# Mutations in a nanobody designed against Campylobacter antibiotic biosynthesis monooxygenase

Target, Campylobacter antibiotic biosynthesis monooxygenase: MIVVMNKFNIKNEFVDEFIERWKNRNSYLSSVDGFVEFHLLKASPETNYCVVSSFVKWQNFKSFENWTKSNEFKKAHANAGETAHMHFKNANLEIYEVVI

Starting nanobody, numbered sequentially along the chain: QVQLQESGGGLVQPGGSLRLSCAASGSIASIGTMGWYRQAPGKQRELVAAIDFYGYAEYADSVKGRFTISRDNAKNTVYLQMNSLKPEDTAVYYCTAKDSYRRPTYWGQGTQVTVSS

A model of the two together, with the target as the first chain:
């Protein structure tokens, strides 16, 4: 079992708009093989940015890899570059193995 | 097992332009940030530009306003558009890809860019 986190560093003025884009996005994750659960997480803001992170639990790395190659993934990310102006710095992709 | 295929280097006159390409293949699901480093003879390797999956780009101060990094996620390819080239831009340019899962940073073989009057 793995957890995939995409930690976005979002300019404070765009945090609410960024979260709303996630609420309105149809990612189709609930129907993807090996999907377990999803959360969108928000940290306390820093001076110039706030961390907003996706949290996705997968049965295994292969299930996550298959999703990244799927049409659902392509549809969910078709216009990913359109939010580049909302970011304060590069996003951090982090992958964890669940050990307990 | 990520393979990086670079192209687009060459010889160009000062003020000219080149476009570098780097296509990633293999086990790329955990690749987040891709970019370009360069190394001139007798100098240390330096970051030129980096871009994440979501299109946020970072640049070295020496190339800001002249170079543009972009990414085509459908092709897993990054591009470096190099405009207003100067002799000091002469270097081997290396594509890089950062793996977020148990793997180090991957490096391409490098492509030579020569800016000569």
């Amino acid at each position: 079992m793995i957890v995939v986190m995409n930690k976005f560093n979002i300019k404070n003025e765009f945090v609410d708009e960024f979260i709303e884009r996630w609420k309105n996005r149809n990612s189709y994750l609930s129907s993807v093989d090996g999907f377990v659960e999803f959360h969108l997480l928000k940290a306390s803001p820093e001076t110039n940015y706030c961390v907003v992170s996706s949290f996705v639990k997968w049965q295994n790395f292969k299930s996550f890899e298959n999703w990244t190659k799927s049409n659902e993934f392509k549809k969910a990310h078709a216009n990913a570059g359109e939010t580049a102006h909302m970011h304060f710095k590069n996003a951090n992709l982090e992958i964890y193995e669940v050990v307990i | 097992q990520v393979q990086l295929q670079e192209s687009g280097g060459g010889l160009v006159q000062p003020g000219g332009s080149l476009r570098l390409s780097c296509a990633a293949s293999g086990s790329i699901a955990s690749i987040g940030t891709m970019g370009w480093y360069r190394q001139a003879p007798g100098k240390q390797r330096e970051l030129v530009a980096a871009i994440d999956f979501y299109g946020y780009a970072e640049y070295a101060d020496s190339v800001k306003g002249r170079f543009t990094i972009s990414r085509d996620n459908a092709k897993n390819t990054v591009y470096l558009q190099m405009n207003s080239l100067k002799p000091e831009d002469t270097a081997v340019y290396y594509c890089t890809a950062k793996d977020s899962y148990r793997r180090p940073t991957y490096w391409g073989q490098g492509t030579q860019v020569t800016v000569s009057s």

All structures and binding changes described here were predicted by computer, and none was measured in the lab.

1. With G55Y and E58R engineered into CDR2, the target was predicted to find the nanobody a far looser partner. Binder G55 had grazed target A84, and binder E58 had rested against target N90. The variant could not be placed reliably, so the roles of added bulk and reversed charge remained unresolved.

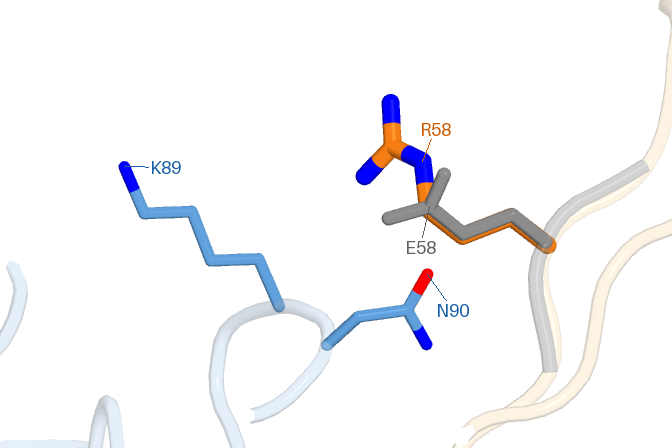
E58R near target K89 and N90, overlaid on the parent's pose, with the old side chain gray, the new one orange and target residues blue. Throughout, dashed lines are the polar contacts of just the one model drawn; the text follows the consensus of the predictions, so the two can differ.

2. The S30M, T33Q, E58L variant's predicted engagement with the target faded. In CDR1, M30 extended serine's contact with target F61 to F64 and I95, and Q33 hydrogen-bonded to target N90. Binder L58 lay against target K89 and N90. However, the pose shifted, and binder D52 lost its hydrogen bond to the target's A91 backbone, which may have offset those gains.

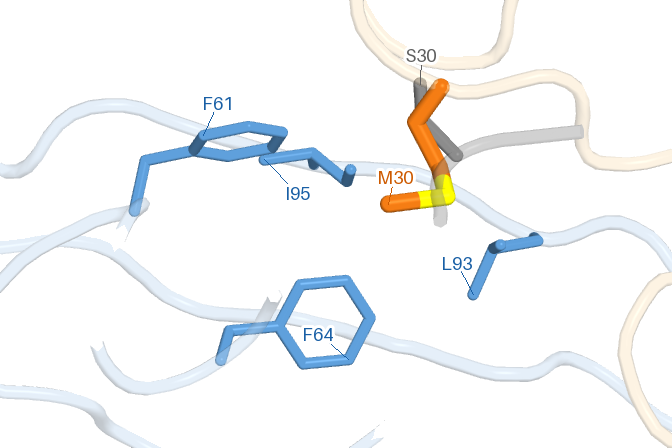
S30M with target F61, F64, L93 and I95.

3. The A29Y, Y101V variant's predicted affinity decreased sharply. Binder A29 had sat against target E65 and T68, and Y101 in CDR3 against target F61 and I95. No dependable pose emerged. Crowding at 29 or loss of the ring at 101 could have been responsible.

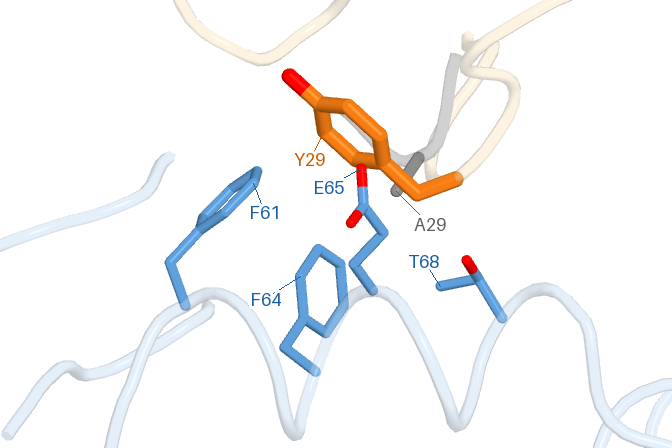
A29Y with target F61, F64, E65 and T68.

4. S30G, Y54P and S100R yielded a binder expected to grip far less firmly than the parent sequence, with no credible pose. Binder S30 had touched target F61, and S100 had hydrogen-bonded to the target's L93 backbone. Proline removed a ring that had bonded to target N6 and packed against F8, H87 and A91, perhaps a costly loss.

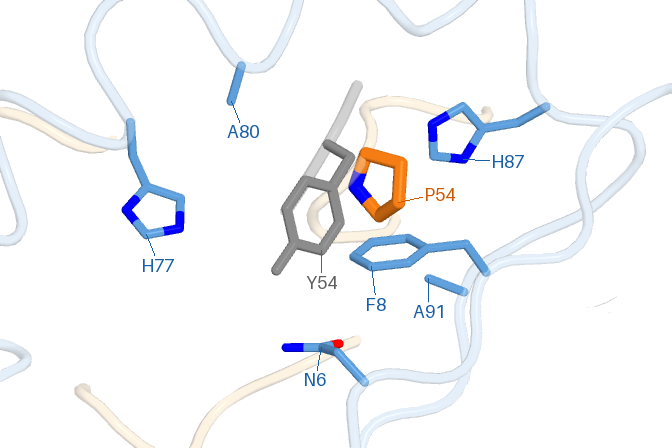
Y54P near target N6, F8, H87 and A91, overlaid on the parent's pose.

5. With A29T alone, the modelled nanobody was probably a looser partner. Threonine hydrogen-bonded to target E65 and reached F61 and F64, but gave up alanine's contact with T68. A branched side chain may have fitted poorly against this helix despite the new bond.

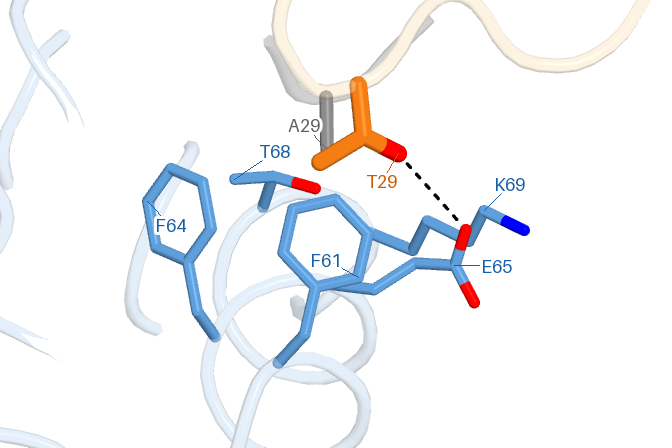
A29T with target F61, F64, E65 and T68.

6. The I31S, E58K, R102I variant's computed engagement fell steeply, and its position on the target was uncertain. Binder I31 had only brushed target L93, R102 had made no consistent contact, and E58 had met target N90. These sparse contacts did not explain the result.

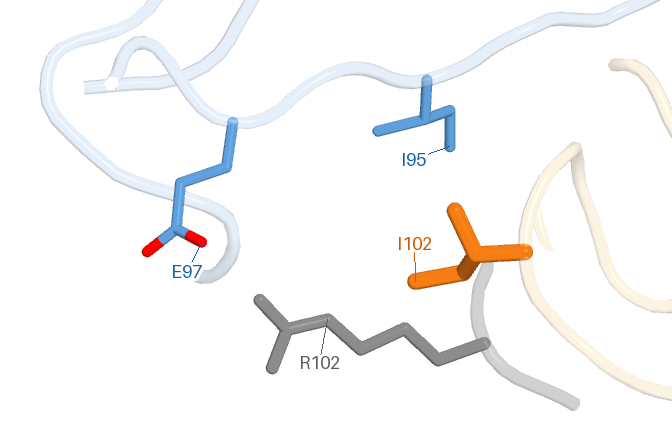
R102I near target I95 and E97, overlaid on the parent's pose.

7. The Y54F, Y56F, S100A variant's predicted affinity increased. Binder F54 still packed against target N6, F8 and A91, though it lost the N6 hydrogen bond and H87 contact. Binder F56 stayed along target H87 to N90, without the bond to the F88 backbone. Binder A100 traded serine's hydrogen bond to target L93 for packing against both L93 and I95. Nonpolar contact apparently served better than the hydroxyls taken together, and this variant became the parent sequence.

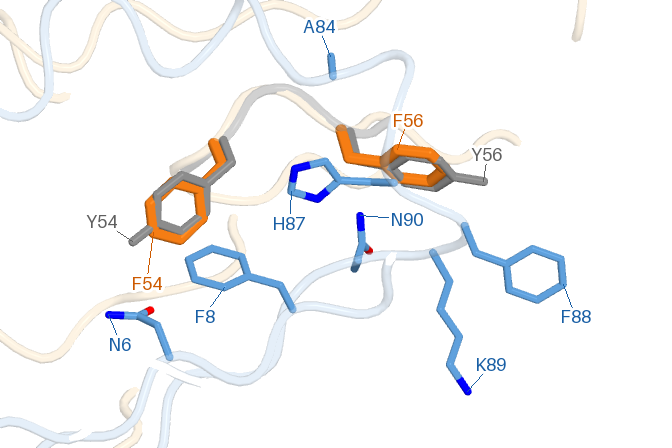
Y54F and Y56F with target N6, F8 and H87 to N90.

8. T33I yielded a binder predicted to grip more firmly than the parent sequence. Threonine in CDR1 had only skimmed target N90 and A91, whereas isoleucine settled against N90. The larger, nonpolar side chain plausibly filled the space better, and the mutation was carried forward.

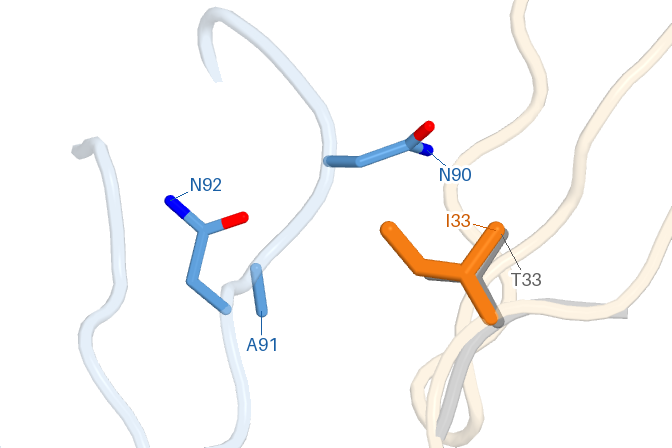
T33I with target N90, A91 and N92.

9. Once F56L was introduced, the target was expected to find the nanobody a much looser partner. Leucine kept the main-chain bond to target N90 and touched A84 and H87, but no longer packed against F88, K89 or N90. Binder I33 also lost N90. This suggested that the target loop needed a broad aromatic ring, and that hydrophobicity alone was insufficient.

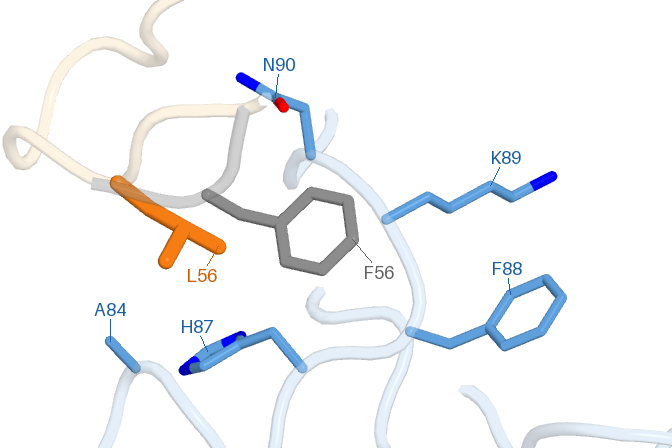
F56L with target A84 and H87 to N90.

10. The D52P, Y101A variant's predicted engagement dropped markedly, leaving no trustworthy pose. Proline could not reproduce binder D52's hydrogen bond to the target's A91 backbone, and alanine removed the ring lying on target F61 and I95. Either loss might have been decisive.

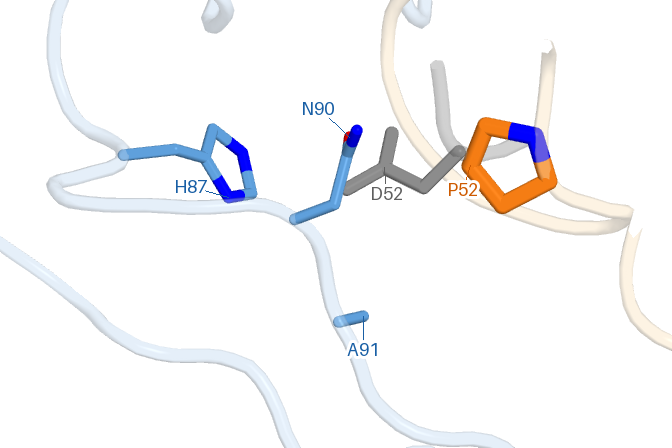
D52P with target H87, N90 and A91.

11. The A29V, F54Y variant's computed affinity decreased greatly. Binder Y54 regained its bond to target N6, but V29 lost target E65 and scarcely reached T68. The pose moved, separating binder S30 from target F61, and I33 and F56's backbone from target N90. Branching at 29 was a plausible cause, as with threonine, although F54Y could have contributed.

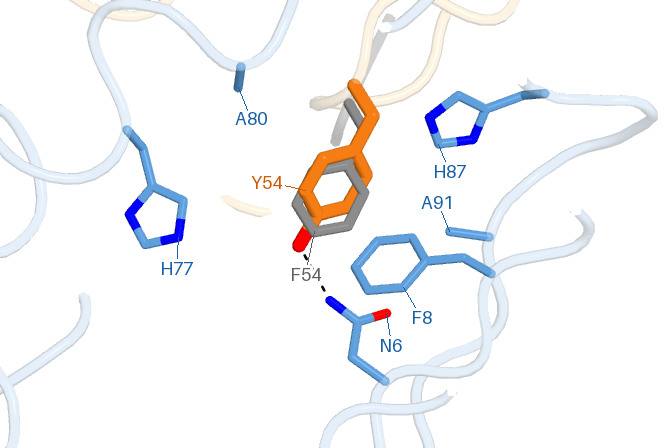
F54Y with target N6, F8, H87 and A91.

12. F54L and E58K yielded a binder modelled to grip far less firmly. Leucine kept target F8 and touched H77, but left N6 and A91. In the parent sequence, binder E58 had lain against target K89 and hydrogen-bonded to the N90 backbone; lysine retained only packing against N90. Both the missing ring and repulsion from target K89 may have mattered.

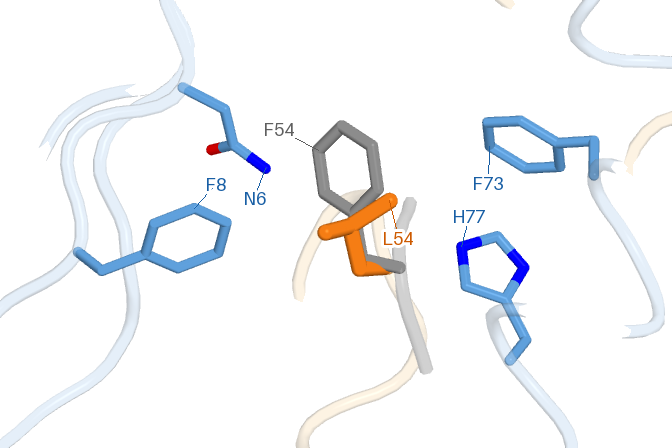
F54L with target N6, F8, F73 and H77, with the parent overlaid on the new pose.

13. With F56Y engineered in, the predicted partnership was essentially unchanged. Tyrosine covered the same target loop and restored the hydrogen bond to the F88 backbone. The hydroxyl thus seemed dispensable, and the parent sequence kept F56.

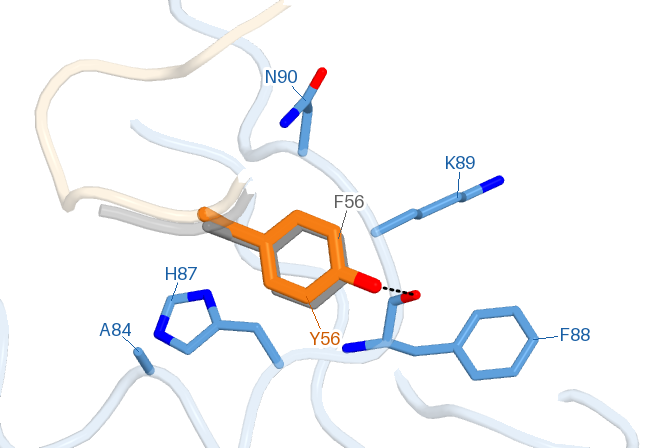
F56Y with target A84 and H87 to N90.

14. The A57G, Y101W variant's predicted engagement intensified. Tryptophan kept tyrosine's contacts with target F61 and I95 and spread onto I2, Y96 and E97. Binder G57, like alanine, hardly met target N90, while binder D52 gained packing against target A91. The larger ring was the more evident explanation, but neither mutation was tested alone. Both entered the parent sequence.

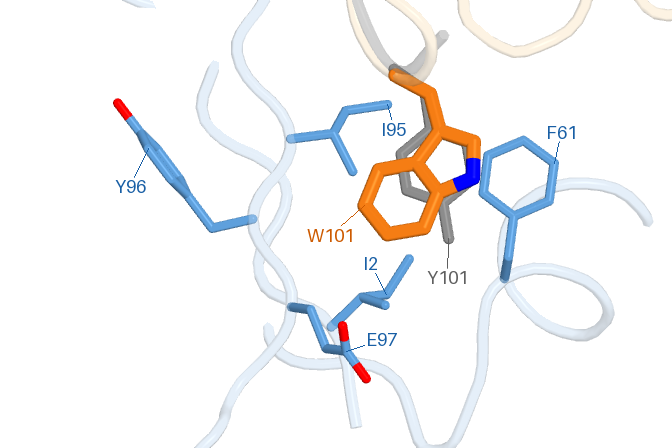
Y101W with target I2, F61, I95, Y96 and E97.

15. The F53T, F54W variant's predicted affinity decreased substantially. Binder W54 added target H77, A80 and H87 to its contacts, but T53 gave up phenylalanine's packing against target F73 and H77. The binder shifted, and its CDR1 lost target E65, F61 and N90. The wider ring at 54 may have displaced the loops, or the missing ring at 53 may have left them unsupported.

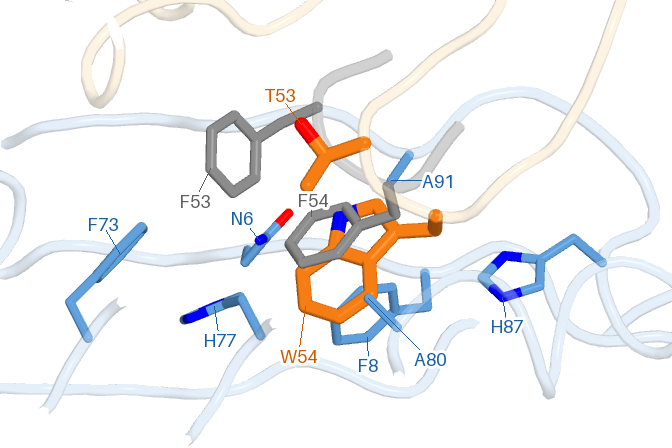
F53T and F54W with target N6, F8, F73, H77, A80 and H87.

16. G32K and A100L yielded a binder expected to grip far less firmly, with no well-defined pose. Binder G32 had lightly touched target L93, and A100 had fitted against target L93 and I95. Both mutations added bulk beside the same strand, so crowding was a reasonable inference.

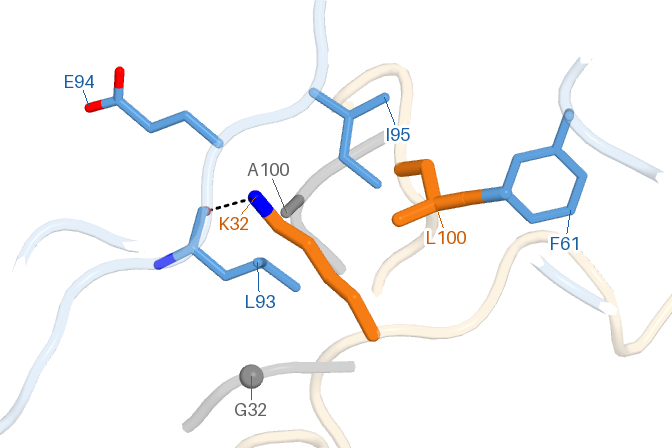
G32K and A100L with target F61, L93, E94 and I95.

The best design was variant 14, carrying T33I, Y54F, Y56F, A57G, S100A and Y101W. Its predicted binding was far better than the starting nanobody's, with moderate confidence in the modelled interface.

Final sequence: QVQLQESGGGLVQPGGSLRLSCAASGSIASIGIMGWYRQAPGKQRELVAAIDFFGFGEYADSVKGRFTISRDNAKNTVYLQMNSLKPEDTAVYYCTAKDAWRRPTYWGQGTQVTVSS

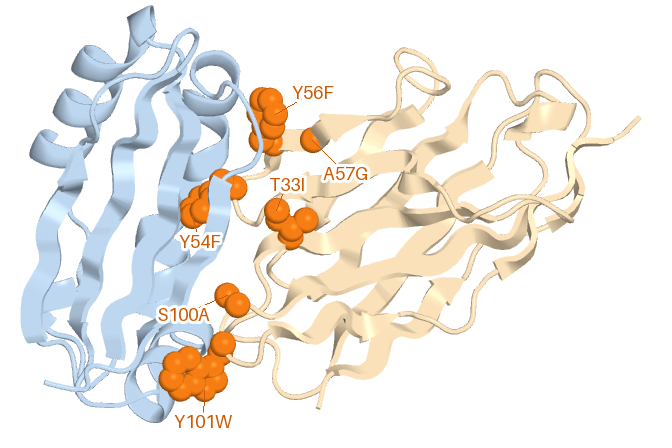
The final complex, with the target pale blue, the binder pale orange and side chains that differ from the start as orange spheres.

Overall, the predictions favored aromatic rings on the binder: F53 against target F73 and H77, F54 against target N6, F8 and A91, phenylalanine or tyrosine at 56 along the target's H87 to N90 loop, and W101 across target I2, F61 and I95 to E97. Binder I33 supplied nonpolar packing against target N90. Small side chains appeared to suit binder A29 beside target E65 and T68, S30 beside F61, and A100 beside L93 and I95. Binder D52 and E58 bonded to the target backbone at A91 and N90, respectively, and no variant replacing either improved.

The predictions argued against leucine at binder position 56 and, less certainly, branching at 29. Positive charge at 58, bulk at 32 or 100, proline at 52 or 54, and ring removal at 53, 54 or 101 also fared badly, though only in combination with other mutations. An extra hydrogen bond did not by itself improve predicted binding; the favored variants extended nonpolar packing while preserving the pose.